# Binding a hydrolase along a strand and its flanking helix

How does a small protein hold on to a surface where hydrophobic side chains lie among charges and exposed backbone? Covering the greasy parts pays, but each polar group that loses its water needs a new partner. That is the problem posed by this site on our target, 2-hydroxy-6-oxo-6-(2'-aminophenyl)hexa-2,4-dienoic acid hydrolase from Eubacteriales.

Here is the target: MEKIKMKYKSYVVTVYHKQGCNSKKLVFLHGGGLDSALLSWKEVIELMGSEYDIYAIDLLGYGESDKPDITYSIPMYVELLHDILQQLNIERTYLAGLSMGGGTSIGFSLKYPEMVDKLVLVDSLGLYERMPFHTICRWFVNSSLNSKSYQWFAKSKKLIKWSIGSSLIDNKEKITDALVSELYDLVQAPGCSKAWESFQRYELGKENLTSDLAPHLSELKMPVLIVNGEKDSLVPAKSAIAASRAIANCQLYIMKGCKHWAQKEKPDEFVNILKAFL

And here is our starting minibinder, 69 residues long: VTAQVYSIDDYDTPLYEATDLEDGESSTFTFDGKEYYVYSTDIGDNLFYKVYDKDTNDQSTPLFVQRVD

Predicted complex (target, then binder):
Amino acid sequence: MEKIKMKYKSYVVTVYHKQGCNSKKLVFLHGGGLDSALLSWKEVIELMGSEYDIYAIDLLGYGESDKPDITYSIPMYVELLHDILQQLNIERTYLAGLSMGGGTSIGFSLKYPEMVDKLVLVDSLGLYERMPFHTICRWFVNSSLNSKSYQWFAKSKKLIKWSIGSSLIDNKEKITDALVSELYDLVQAPGCSKAWESFQRYELGKENLTSDLAPHLSELKMPVLIVNGEKDSLVPAKSAIAASRAIANCQLYIMKGCKHWAQKEKPDEFVNILKAFL
Amino acid sequence: VTAQVYSIDDYDTPLYEATDLEDGESSTFTFDGKEYYVYSTDIGDNLFYKVYDKDTNDQSTPLFVQRVD
Repeated sequence: MEKIKMKYKSYVVTVYHKQGCNSKKLVFLHGGGLDSALLSWKEVIELMGSEYDIYAIDLLGYGESDKPDITYSIPMYVELLHDILQQLNIERTYLAGLSMGGGTSIGFSLKYPEMVDKLVLVDSLGLYERMPFHTICRWFVNSSLNSKSYQWFAKSKKLIKWSIGSSLIDNKEKITDALVSELYDLVQAPGCSKAWESFQRYELGKENLTSDLAPHLSELKMPVLIVNGEKDSLVPAKSAIAASRAIANCQLYIMKGCKHWAQKEKPDEFVNILKAFL
Repeated sequence: VTAQVYSIDDYDTPLYEATDLEDGESSTFTFDGKEYYVYSTDIGDNLFYKVYDKDTNDQSTPLFVQRVD
């Protein structure tokens, strides 16, 4: 897999490229929190084989991309994605997004529908107008406790392991020491949570999400696949089911025994579903 | 290709399955004393399934359908 350093405005964006044998482009976007292109997508990319021309983006604020002091939001990431695709001479692509990357993918597909051949939403933001426990979450992300929680993660692999098990991965056997160490190393980096904290403050609006995409889902005309963890507490399965009814051309797949990181938890099952859709 | 129908309250076992529905085909079933049908649409070489209440022809709210290859 080739690492490409690109520019968005004055900022460096890292893109991973796996050359495929056909001309079909497939772009993966990771989620928020302690995430990156390879952390969320490396197993899926390996299992996809050589058919598709695959790109996975370290979104600004994540992975090996720059982490500037700016406001992070779905509108910002939509324009970043548009700029990166233009620089890569990608006119049309399959687009797959996890959580925050899912919300970005919806926003992009609404603004630039001609550039998206098929859309894949995994445990995706943007399927509801208010998140579970929205008011409490909004209070937390605007408090000093949000930043402090990452300082606690930096000191405790046990706390990281508990965090993964509470919201991300259901099968404890999948929460390996290697995975915990990988997140532990990420949280040591200066500014590791800056982009996610900014995104949370921007997008958790007083009443609804600031980027209130759910009322616009019926405007999506391309084929859409929604994959959602059955036990996802951040994106309830019932919200994904309701979203699938609102979208004209939608396939739905509820991943049994998965939480908010369904494709990471069951990459083989996810790749089978993805290949059948594409 | 199979259309699996579930209750929104129980994801463990599908309550109905329809195999090899082609574009424009439907398969009717009964659940909890009501009739429903799964309808298949092929758009851009993708099969999409939706489940409807047979009496109203509205999309079912207590049920959902997913595709399994």

Every structure and binding effect here is computed, so treat each as a plausible guess rather than a measurement. We build each variant on the best design so far, which I call the reference, and compare the two.

## The loops facing the target helix

We begin with I8T+T61P, in two binder loops. Ile8 rests against the target's Ile241, and the backbone of Thr61 hydrogen-bonds to the target's Arg245. For I8T+T61P, predicted binding is lower.

Proline keeps the backbone bond, but threonine only grazes Ile241, and the binder's Asp9 loses its salt bridge to the target's Lys238. A smaller, more polar residue probably covers the helix less well, though proline may contribute. We keep the starting design.

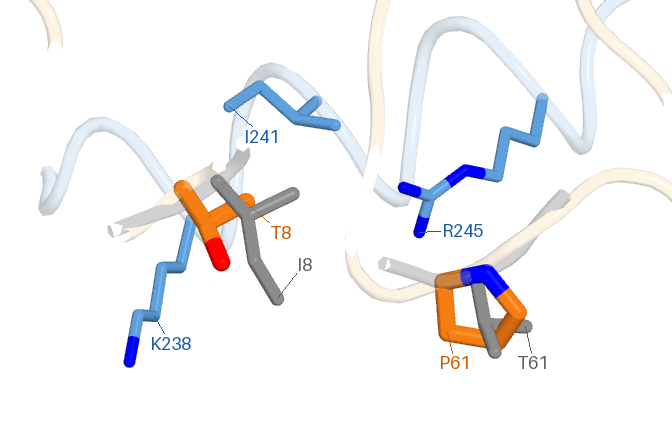
I8T+T61P beside Lys238, Ile241 and Arg245, with old side chains in gray, new ones in orange and target residues in blue. Here and below, any dashes link polar atoms that lie close in one sampled model; the text counts only contacts that most of the models share.

Next comes Q59Y+S60Y. The binder's Gln59 lies against the target's Arg245 and hydrogen-bonds to its backbone, while Ser60 bonds to that arginine through its own backbone. This variant leads to a large loss of predicted affinity. It has no reliable bound position, so I can only suggest that two bulky rings fit this loop poorly.

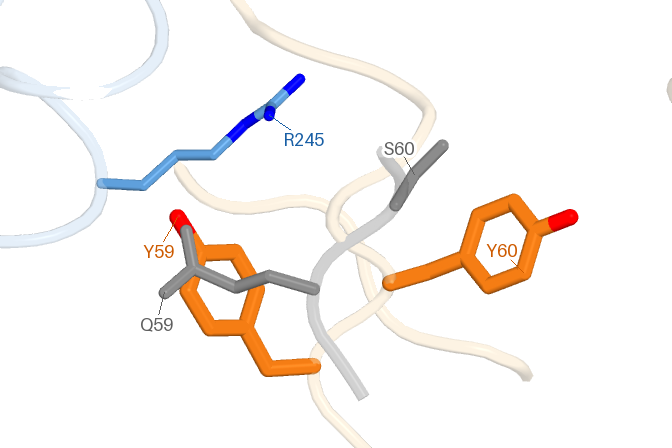
Q59Y+S60Y beside the target's Arg245.

## The binder's strands and neighbouring loops

F64T+R67L takes us to the binder's sixth strand. Phe64 sits on the target's Ile241, Leu252 and Ile254, while Arg67 only brushes Gln251, Leu252, Tyr253 and Ala276. Against the reference, this variant is predicted to be a far weaker binder.

Thr64 retains just a faint touch on Leu252, and Leu67 makes little contact. The binder's Tyr6 and Tyr11 also lose packing. Threonine is probably too small and polar for that hydrophobic patch, although we cannot separate the two mutations.

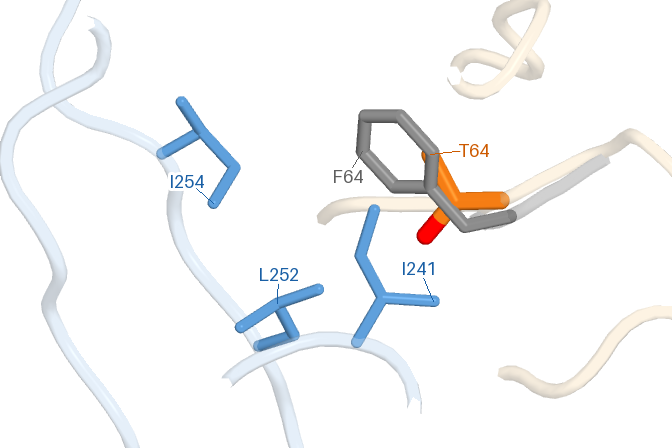
F64T with the target's Ile241, Leu252 and Ile254.

Now consider L47M+S60N. Leu47, on the binder's fifth strand, scarcely reaches the target's Gln251, and Ser60 has its backbone bond to Arg245. The model suggests that L47M+S60N leaves affinity about where it was. Met47 gains a backbone hydrogen bond to Gln251, while Asn60 has no lasting contact. Perhaps these cancel, or perhaps neither matters much. The reference stays.

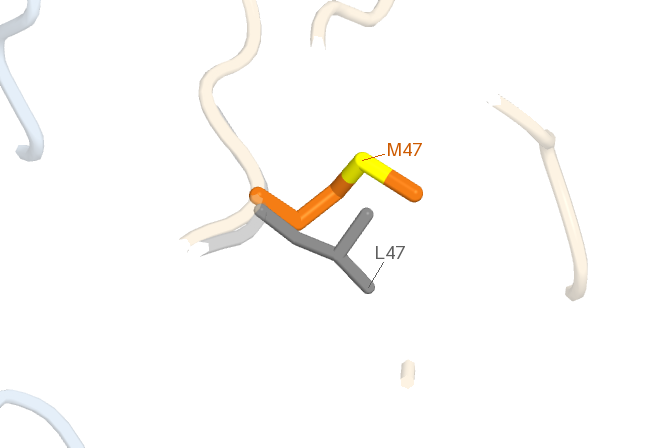
L47M, with no target residue near enough to be drawn.

L47F+Q66W changes that same leucine along with the binder's Gln66, which leans on the target's Tyr253 and hydrogen-bonds to the backbone of Ile254. This pair greatly weakens predicted affinity, and no dependable complex emerges. Tryptophan may be unable to reproduce the glutamine's bond, or either ring may crowd its neighbours.

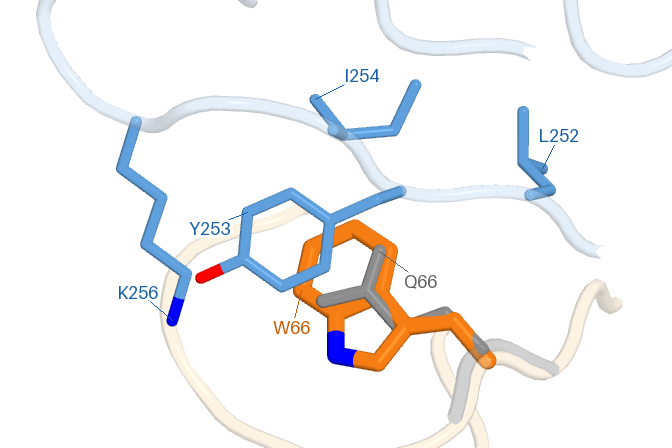
Q66W with the target's Leu252, Tyr253, Ile254 and Lys256.

With I8K+R67F, we revisit the binder's Ile8, which covers the target's Ile241, and its loosely engaged Arg67. The variant shows sharply reduced binding in the prediction. The model cannot place it with confidence. A charge against Ile241 is a plausible cause, but the change at position 67 could also matter.

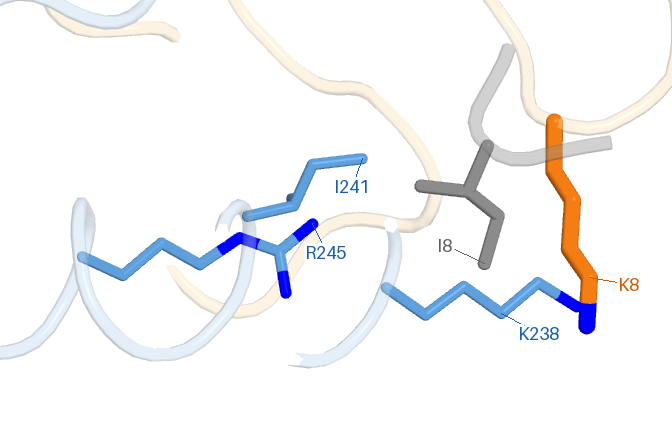
I8K laid onto the reference's pose, near the target's Lys238, Ile241 and Arg245.

What about I8N+T61E? Again we replace the binder residue on the target's Ile241 and one whose backbone bonds to Arg245. For I8N+T61E, computed binding is far lower, and there is no trustworthy arrangement to inspect. Threonine, lysine and asparagine together suggest that position 8 prefers a hydrophobic side chain, though each comes with a second mutation.

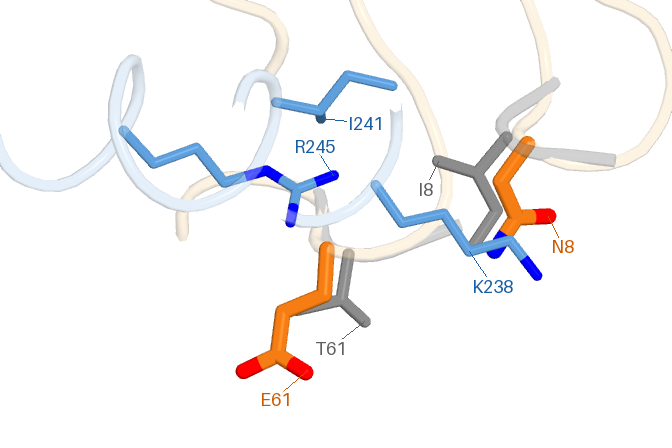
I8N+T61E laid onto the reference's pose, near the target's Lys238, Ile241 and Arg245.

K50W+Q59I replaces two binder side chains that hydrogen-bond to target backbone, Lys50 at Ile247 and Gln59 at Arg245. The result is a large predicted loss of affinity. The binder's placement becomes uncertain, so we reason from chemistry: isoleucine has no side-chain hydrogen-bonding group, and tryptophan probably cannot stand in for a slender, flexible lysine.

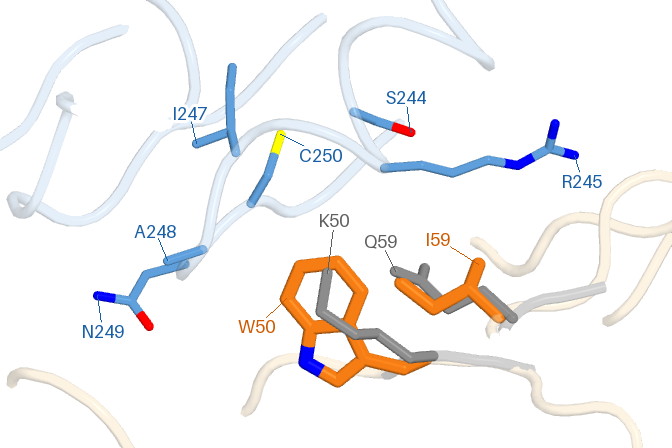
K50W+Q59I with target residues including Ser244, Arg245 and Ile247.

## The rim around the target's Pro223, Lys118 and Ala276

In I43F+L47A, we change the binder's Ile43, which touches the target's Asn249 from the fourth strand, and Leu47, with its slight contact to Gln251. Versus the reference, this variant is predicted to be the stronger binder.

Phe43 reaches the target's Pro223 as well as Asn249, and Ala47 makes a backbone hydrogen bond to Gln251. Elsewhere, the binder's Asp45 gains a salt bridge to the target's Lys118, and Lys50 settles against the target's Ala248. Aromatic rings stack well on proline, which may explain the gain, especially since Met47 makes the same backbone bond without a net benefit. Still, neither mutation is tested alone. We carry both forward as the new reference.

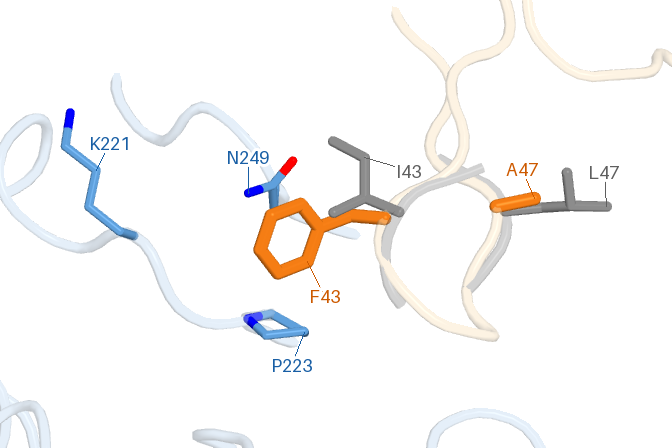
I43F+L47A with the target's Lys221, Pro223 and Asn249.

D58K+D69N alters two binder loop aspartates. Asp58 has no persistent target contact, and Asp69, at the chain's end, lies against the target's Ala276. The model suggests that this pair leaves affinity higher than before. Neither new residue holds a steady contact, so the contacts do not explain the gain. Both mutations join the reference.

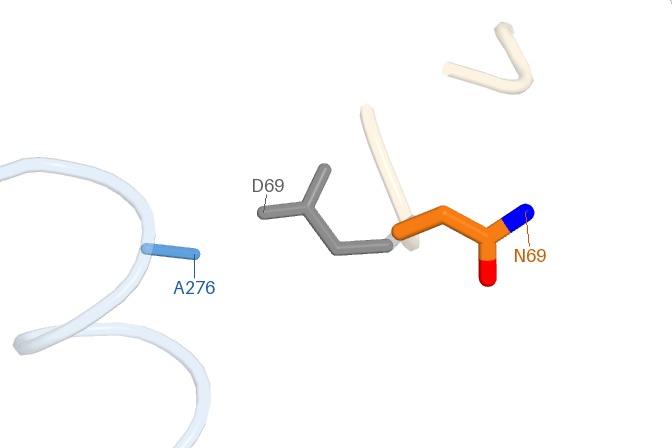
D69N beside the target's Ala276.

On that background we try F43W+D45K. The binder's Phe43 covers the target's Pro223 and Asn249, and Asp45 pairs with Lys118. This combination weakens predicted affinity.

Trp43 only skims its two partners, and the salt bridge is gone. Lys45 instead bonds to the backbone of the target's Lys275 and rests on Leu278, while the binder's Gln66 gains contact with Leu252. These additions apparently fail to repay the losses, and the reference stays.

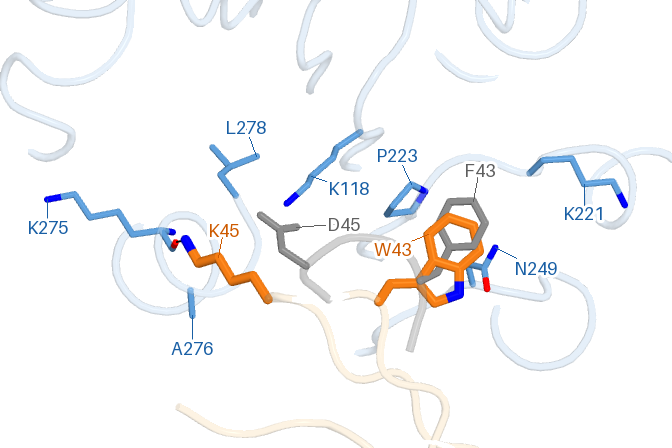
F43W+D45K with target residues including Lys118, Pro223, Asn249, Lys275 and Leu278.

Next is N46V+S60A. The binder's Asn46 hydrogen-bonds to the target's Lys118 and to the backbone of Phe277, a residue it also rests against. Ser60 still bonds to Arg245. The variant shows essentially unchanged binding in the model.

Val46 lies against both Lys118 and Phe277, and Ala60 just brushes Arg245. Hydrophobic packing may substitute for hydrogen bonding at position 46. We do not adopt the pair.

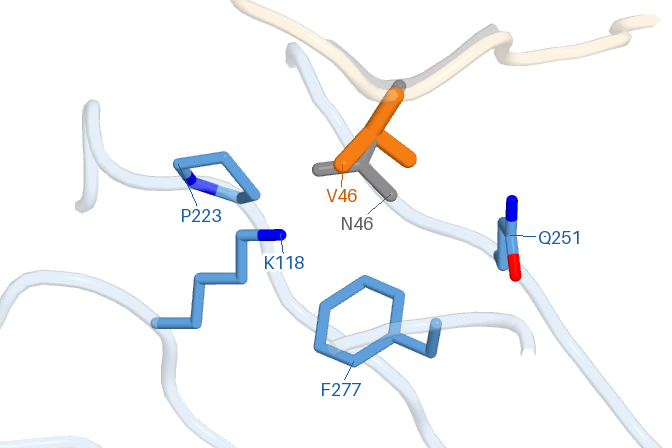
N46V with the target's Lys118, Pro223, Gln251 and Phe277.

## The patch around the target's Cys250

F48L+Q59Y changes the binder's Phe48, which spans the target's Pro223, Asn249, Cys250 and Gln251, together with Gln59, the partner of Arg245. For F48L+Q59Y, expected binding is far lower.

Leu48 keeps only Asn249 and Gln251, and Tyr59 hardly meets Arg245. The binder also loses hydrogen bonds from Asn46 to Lys118 and from Arg67 to the backbone of Ala276. Loosening two separate parts of the interface probably accounts for the size of the drop.

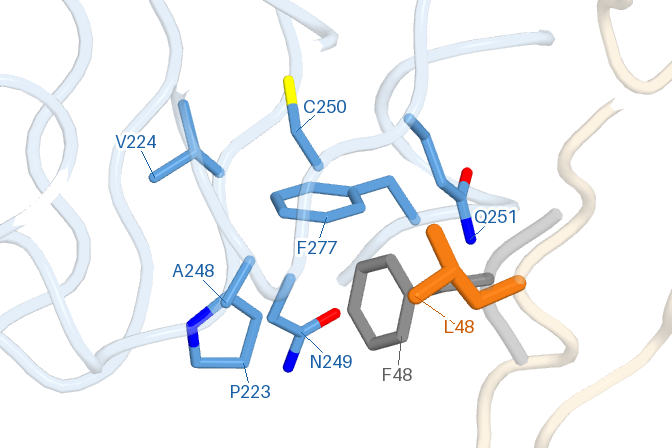
F48L with target residues including Pro223, Asn249, Cys250 and Gln251.

A47G+F48I replaces the same ring and its binder neighbour Ala47, whose backbone bonds to the target's Gln251. This variant gives a loss of predicted affinity.

Glycine preserves the bond, but Ile48 covers only Cys250 and Gln251. The binder's Phe43 leaves Pro223, and Asn46 trades its bonds to Lys118 and Phe277 for bonds to Asn249 and Gln251. The smaller side chain may let this region shift, perhaps helped by glycine's flexibility.

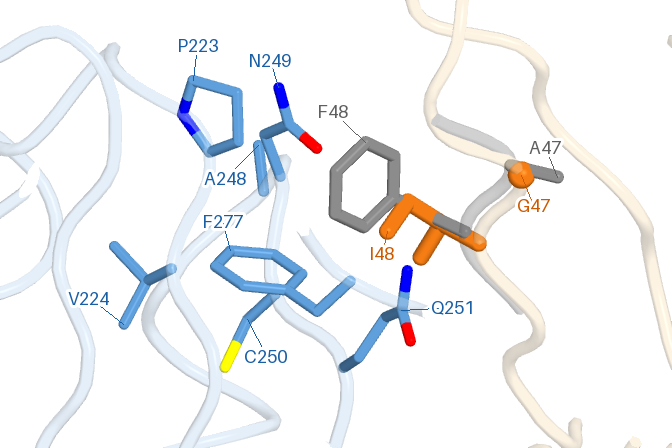
A47G+F48I with target residues including Pro223, Asn249, Cys250, Gln251 and Phe277.

F48Y+R67E adds a hydroxyl to the ring on that patch and reverses the charge of the binder's Arg67, which in this reference bonds to the backbone of the target's Ala276. Compared with the reference, this variant is predicted to be the weaker binder.

Tyr48 keeps all the ring's partners, while Glu67 makes only glancing contacts. Glutamate cannot donate arginine's hydrogen bond, which is a likely reason, although the added hydroxyl could carry its own cost.

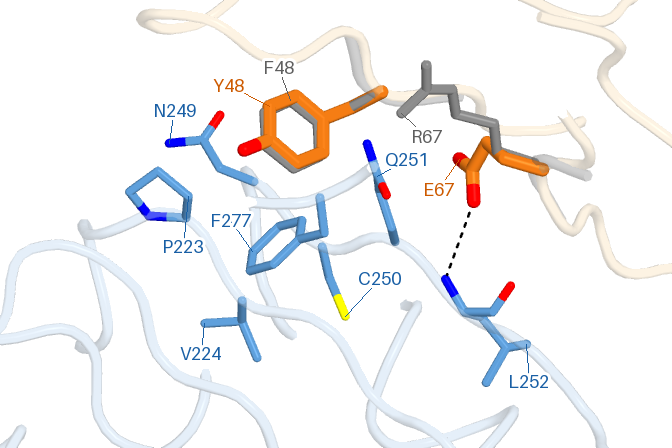
F48Y+R67E with target residues including Pro223, Asn249, Cys250, Gln251 and Leu252.

## The whole interface

The best design overall carries I43F+L47A+D58K+D69N. It is predicted to bind far better than the start, and its interface is modelled with confidence.

Here is its sequence: VTAQVYSIDDYDTPLYEATDLEDGESSTFTFDGKEYYVYSTDFGDNAFYKVYDKDTNKQSTPLFVQRVN

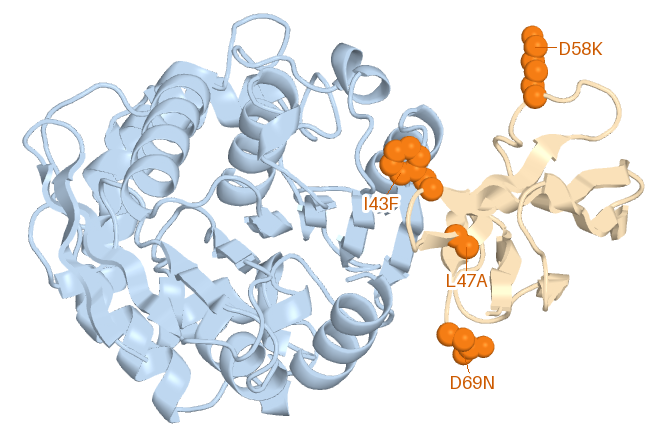
The final complex, with the target in pale blue, the binder in pale orange and side chains that differ from the start as orange spheres.

So what does this target want? Because the mutations come in pairs, each preference is an inference. The predictions favor phenylalanine at binder positions 43 and 48, over the target's Pro223 and the stretch from Asn249 to Gln251. They also favor hydrophobic cover from the binder's Ile8 and Phe64 on the patch formed by Ile241, Leu252 and Ile254.

Around that packing, they favor polar binder side chains that reach target backbone, namely Lys50, Gln59, Gln66 and Arg67, with Asp9 and Asp45 facing target lysines. Alanine suits binder position 47, position 46 can accept valine, and position 60 tolerates small replacements. Removing the acids at 58 and 69 is favored for reasons the contacts leave open.

The predictions argue against polar residues at binder positions 8 and 64, aliphatic replacements at 48, and charge reversal at 45 or 67. They also discourage bulk for its own sake: every variant that adds a tryptophan, or a tyrosine in the loop facing Arg245, is predicted to bind less well.